The starting design is a 94-residue minibinder that rests two helices and two loops against a glutathione transferase from Echinostomatoidea.

Target sequence: MDKQHFKLWYFQFRGRAEPIRLLLTCAGVKFEDYQFTMDQWPTIKPTLPGGRVPLLDVTGPDGKLRRYQESMAIARLLARQFKMMGETDEEYYLIERIIGECEDLYREVYTIFRTPQGEKEAKIKEFKENNGPTLLKLVSESLESSGGKHVAGNRITLGDLFLFTTLTHVMETVPGFLEQKFPKLHEFHKYLPTSCSRLSEYLKKRAKTPF

Starting binder sequence: SKQAKLNAKYAEAIKKLMKSLDFNSLAQYAAEKALEAIKEGAPAEEIKSLANQFLFVLRYGSSSSDDDFNFDDDKENSDFTEEQEEAIELLEEL

Predicted complex (target, then binder):
Amino acid sequence: MDKQHFKLWYFQFRGRAEPIRLLLTCAGVKFEDYQFTMDQWPTIKPTLPGGRVPLLDVTGPDGKLRRYQESMAIARLLARQFKMMGETDEEYYLIERIIGECEDLYREVYTIFRTPQGEKEAKIKEFKENNGPTLLKLVSESLESSGGKHVAGNRITLGDLFLFTTLTHVMETVPGFLEQKFPKLHEFHKYLPTSCSRLSEYLKKRAKTPF
Amino acid sequence: SKQAKLNAKYAEAIKKLMKSLDFNSLAQYAAEKALEAIKEGAPAEEIKSLANQFLFVLRYGSSSSDDDFNFDDDKENSDFTEEQEEAIELLEEL
């Protein structure tokens, strides 16, 4: 079977591209990870459909180029193609539920990341006392309802990968908090790479980025 | 040397801006990358690229929409003091 060529366009960050990178990695699919610099953005942006990234270019065996927009639409498309979006309607629901809960968490930690240093400590305190515990409790209960090792079923899905990347951001943005207050989520975060050698190897080699 | 003097000017301007602004994590990251490259004697084109990335973050780094890192060209930050504008102009000339 002729293979497709994948090119992922994004900045030199994890951000919204990382779930897509993890999906491709876990599926054993080679891709061109095209990471451009922030000062290149004004030149690149007008050449892209919709003027936004992540963008996934897929060239099929027929030579036709298909350009896919919207990070989570791309992730869901790939997860479906790789059979990483659940095997049943219930598994699909569980994956979508954890994604929705994690989107709220992602926005919270991205907001802290963007907060000027003089205000950041107050934002972290607010997170720890209000929305952080509320959202992490929902995520933890959702994960535990599935046995604590996978969001759905007994194999890696998009739900696991998005949860993993979101928890990484929480741990980096609010050091010590997840580890102390949500030990079962911390255990999941440590466990998931051990279940996929490609994921483990990718994480060891991944460049260090601020977000 | 001539390049060493240029690099010192980059570092001085970046440090002056860092001291005068309340930076977020992205701006701090961009400044630290440029200053590291200067300290390590990186090629001139790399230093200029990193300085340009820092300048981009100063002008557009708070302009992103709900999508992280999709910077909005229409929301350039222009609220700099005269001293800050002088440092910005120095970086742009170099």

The binder's loop at residues 22–24 and the start of helix 2 follow the target from F113 to K120, while helix 3 lies against target M38 and D39. An acidic binder loop, carrying F69 and F71, reaches among the target's aromatic residues and arginines. All structures and binding changes here are computational predictions, unconfirmed by measurement. Each trial is compared with the reference, the best design so far.

Trial 1 combines Y29L and D68M. Y29 touches target F13 and P210, while D68 forms a salt bridge with target R16 and a hydrogen bond with Y106. Predicted affinity decreases sharply. The variant cannot be placed reliably, so lost charge pairing is only a possible cause.

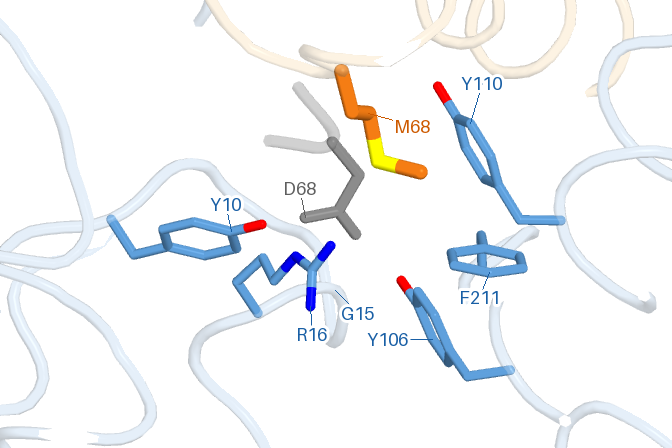
D68M, with the old side chain gray, the new one orange, and target residues including R16, Y106 and Y110 blue. In every panel, a dashed line is a polar contact in that particular model; the text counts only contacts that most of the models share.

Trial 2 makes L26A and Y29E, changing residues that both touch target F13; L26 also meets target M38 and F113. The calculation strongly disfavors the pair. No dependable binding geometry emerges, plausibly because both edits withdraw nonpolar surface from a hydrophobic patch.

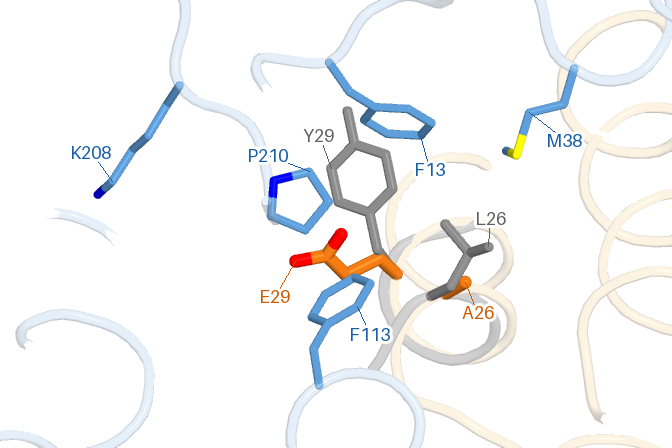
L26A and Y29E, laid onto the earlier pose, with target F13, M38, F113 and P210.

In trial 3, S62Q and S64Y replace serines that respectively graze and hydrogen-bond to target R114. Predicted affinity is essentially unchanged. Q62 finds no lasting partner and Y64 lies against R114, suggesting that neither serine is essential.

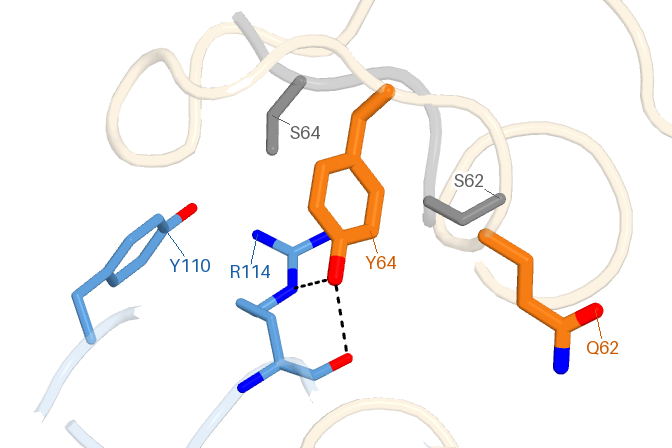
S62Q and S64Y with target Y110 and R114.

Trial 4 pairs N24Y with D68Q. N24 hydrogen-bonds to the backbone of target R114, and D68 engages target R16, Y106 and Y110. The variant comes out far behind in the prediction. Y24 rests on target R114 and P116, Q68 makes only a backbone hydrogen bond to Y110, and binder N70 loses contacts too. Removing the charge may unsettle the loop, although N24Y could also contribute.

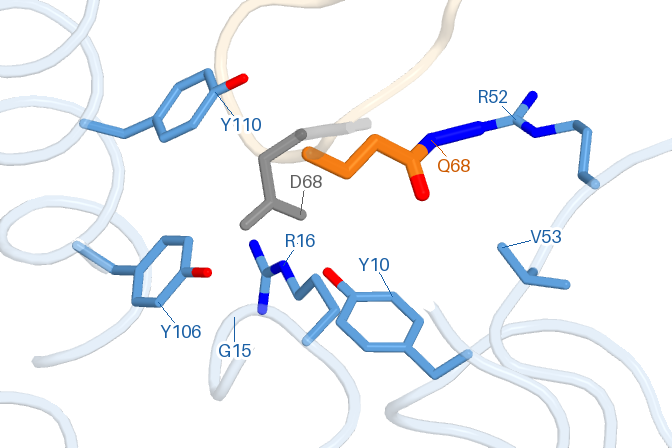
D68Q among target R16, R52, Y106 and Y110.

Trial 5 introduces Q53R, where the glutamine touches target T37 and D39, and D68L, at the partner of target R16. Binding is predicted to weaken greatly, and the modelled placement is uncertain. Every uncharged replacement of D68 has accompanied a large setback, which suggests a need for the acid, though none was tested alone.

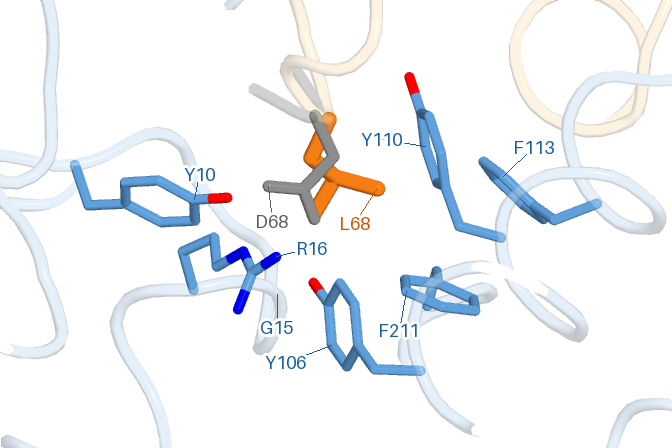
D68L with target R16, Y106 and Y110.

Trial 6 tests N24Q and N52R, at asparagines touching target R114 and D39 respectively. The prediction puts it about level with the reference. Both new residues keep those neighbors, but Q24 lacks the backbone hydrogen bond, and the binder's new arginine forms no salt bridge, which may be why its charge brings no evident benefit.

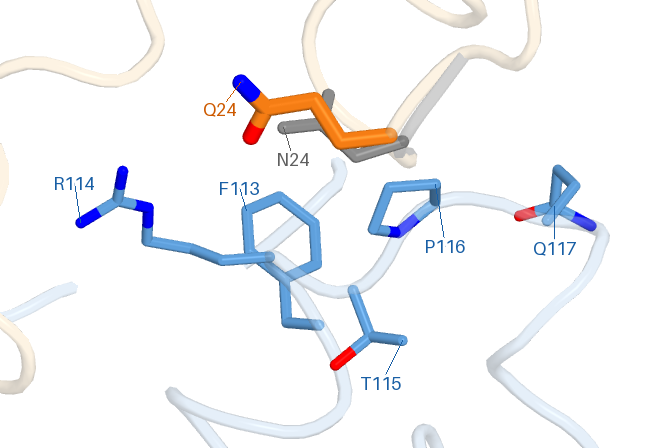
N24Q beside target residues F113 to Q117.

Trial 7 joins N24E, beside target R114, with F71I, where the ring contacts target F11, M38 and W41. The calculation shows no clear preference. E24 forms a salt bridge with R114, while I71 keeps M38 and a backbone hydrogen bond to W41 but loses the aromatic packing. A gain may offset a loss, or both may be small.

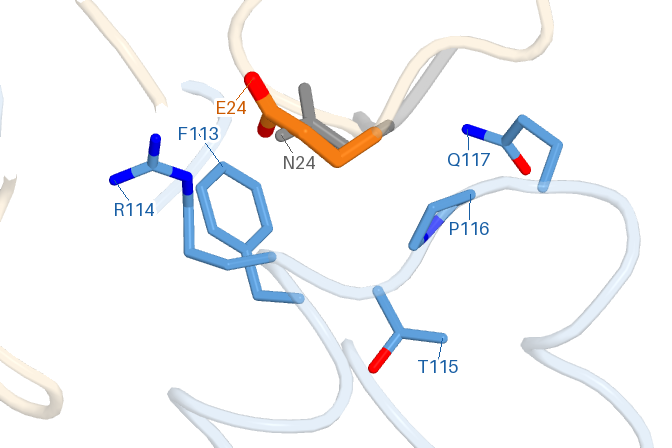
N24E with target R114, T115 and P116.

Trial 8 makes F23L and S64D. F23 shares a backbone hydrogen bond with target Q117, and S64 hydrogen-bonds to target R114. Predicted affinity increases, and both edits enter the reference. L23 keeps the backbone bond, D64 only brushes R114, and the backbone of binder S63 now bonds to that arginine. These contacts do not readily explain the gain.

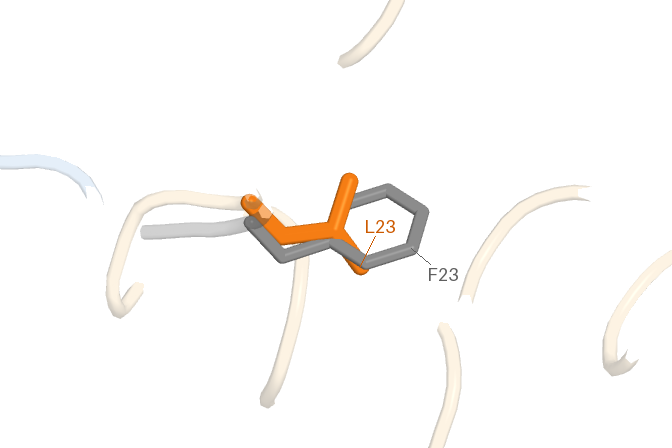
F23L, with no target residue near enough to be drawn.

Trial 9 combines F56W and F69A. F56 covers target M38, D39, W41 and P42, while F69 nestles among target F11, F13, Y110, F113 and F211. The variant underperforms badly in silico. W56 retains the same partners, but A69 makes only a backbone hydrogen bond to target V53. The emptied aromatic pocket is the likelier cause.

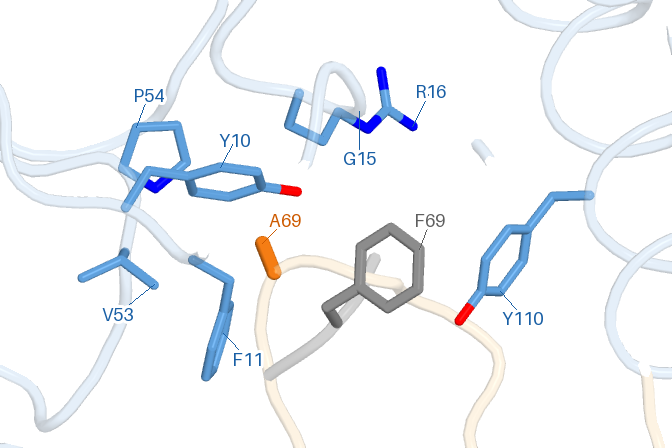
F69A with target F11, V53 and Y110.

In trial 10, F69Q changes the same pocket residue, and N70E changes one that touches target R52 and bonds to the backbone of target V53. The pair is disfavored by the calculation. Q69 merely skims V53, while E70 trades the V53 bond for a salt bridge with R52. New charge pairs here and elsewhere in the loop apparently cannot make up for the lost ring and hydrogen bond.

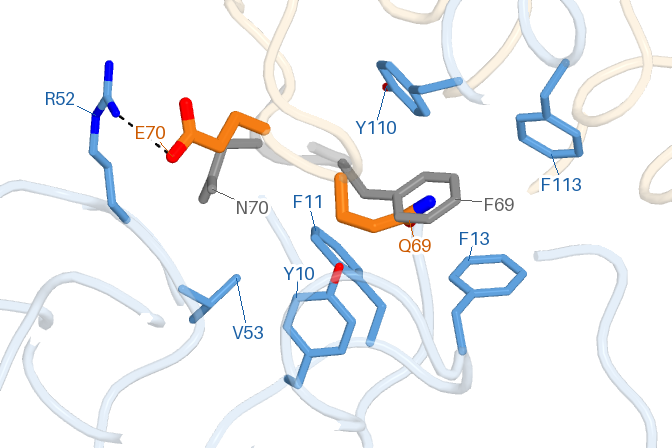
F69Q and N70E with target F11, F13, R52 and V53.

Trial 11 brings N24D and S25G. In the reference, N24 leans on target R114, and S25 hydrogen-bonds to target F113 and K120. The variant comes out ahead in the prediction and becomes the reference. D24 adds a salt bridge with R114 and contact with target T115, G25 keeps only the backbone bond to F113, and binder L26 now reaches R114. Charge pairing is a plausible reason, though glycine may also help the segment settle.

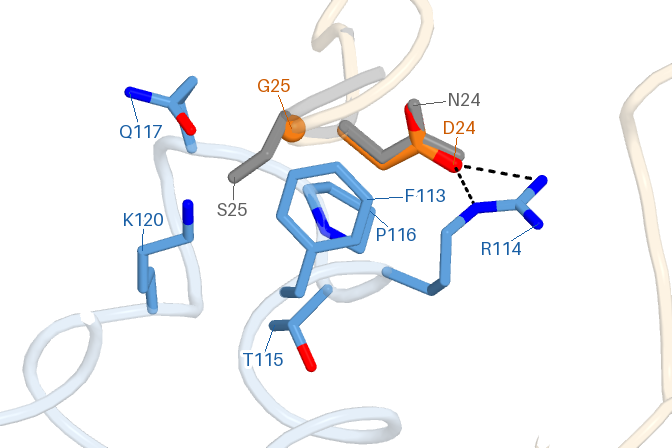
N24D and S25G with target F113, R114, T115 and K120.

Trial 12 makes Y29P, at a contact with target P210, and F56V, on the target patch around W41. Predicted affinity decreases. P29 still touches P210, while V56 retains target M38 and P42 but loses D39 and W41. Valine probably covers too little surface, and proline may strain helix 2.

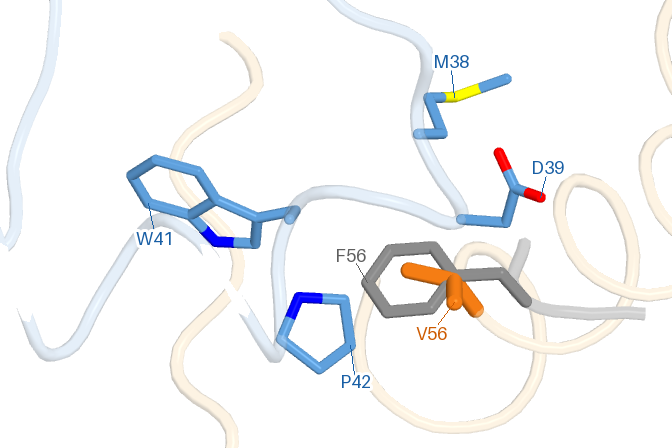
F56V with target M38, D39, W41 and P42.

Trial 13 couples F56D, on that same patch, with D66F, where the aspartate only grazes target Y110. The edits are predicted to weaken binding severely. Neither new residue holds a contact, and binder F71 loses target F11 and M38. An acid probably suits this largely nonpolar patch poorly, especially beside target D39.

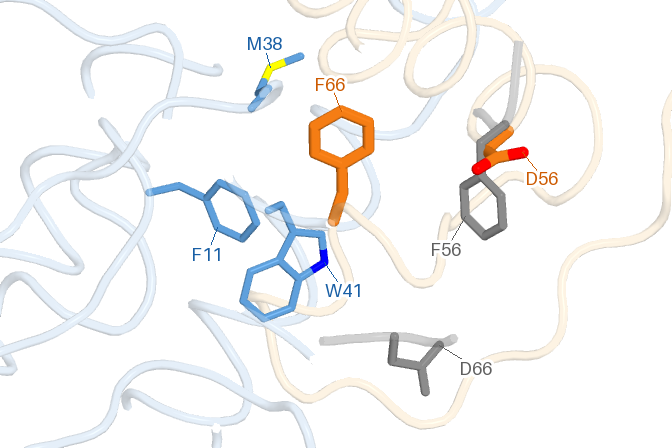
F56D and D66F with target F11, M38 and W41, the old binder laid onto the new pose.

Trial 14 tests D24M and N70L. D24 pairs with target R114, and N70 engages target R52 and V53. The variant falls far behind in the prediction. M24 touches R114 without a salt bridge, and L70 shifts to target F11 and F13. Each edit removes a specific polar interaction, so either could be responsible.

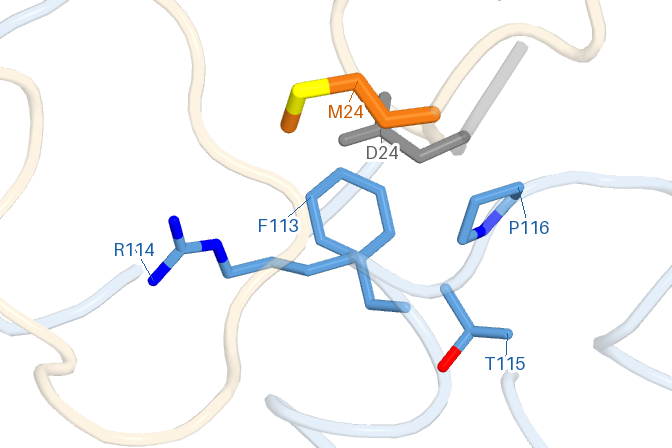
D24M with target F113, R114, T115 and P116.

Trial 15 combines D22L with D24N, which restores asparagine opposite target R114. D22 rests on target P116 and hydrogen-bonds to the backbone of Q117 and G118. Predicted affinity decreases steeply. L22 and N24 still touch P116 and R114 respectively, but the hydrogen bonds and salt bridge are gone, suggesting that packing alone is insufficient along this target loop.

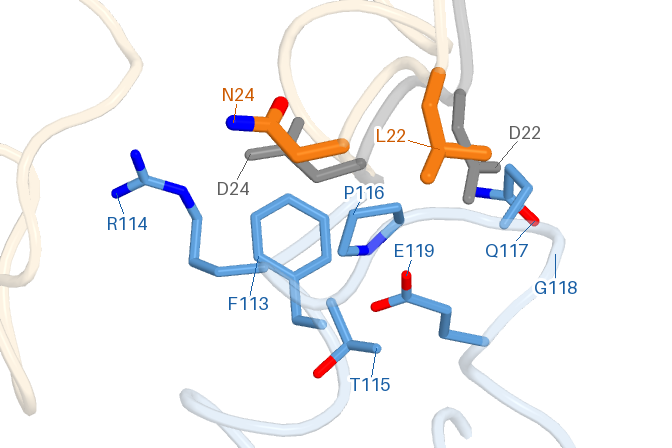
D22L and D24N with target R114, P116, Q117 and G118.

The best design overall is that of trial 11. It carries F23L, N24D, S25G and S64D, and far outperforms the start in silico.

Final binder sequence: SKQAKLNAKYAEAIKKLMKSLDLDGLAQYAAEKALEAIKEGAPAEEIKSLANQFLFVLRYGSSDSDDDFNFDDDKENSDFTEEQEEAIELLEEL

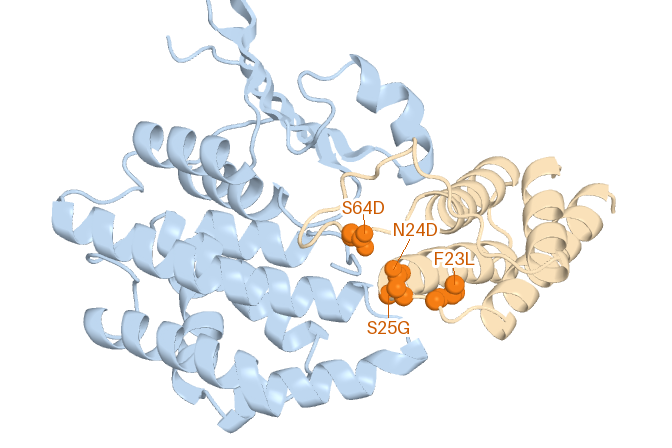
The final complex, with the target pale blue, the binder pale orange and side chains that differ from the start as orange spheres.

Since the edits came in pairs, preferences at single positions remain inferences. The predictions favor a binder with hydrophobic anchors: an aromatic ring at 69 in the target pocket around F11, F13 and Y110, a large nonpolar side chain at 56 over target M38 and W41, and probably L26 and Y29 retained on helix 2.

Around these anchors, they favor well-placed polar groups. Binder D22 and N70 hydrogen-bond to the target backbone, and an aspartate at 24, with glycine beside it, pairs with target R114. The acidic loop complements the target's arginines: in the final model, binder D67 pairs with target R16 and R107, and binder D68 with target R52. Binder positions 23, 52, 62 and 64 appear more tolerant. The predictions argue against shrinking the anchors or making them polar, neutralizing D68, and exchanging the polar contacts for hydrophobic bulk.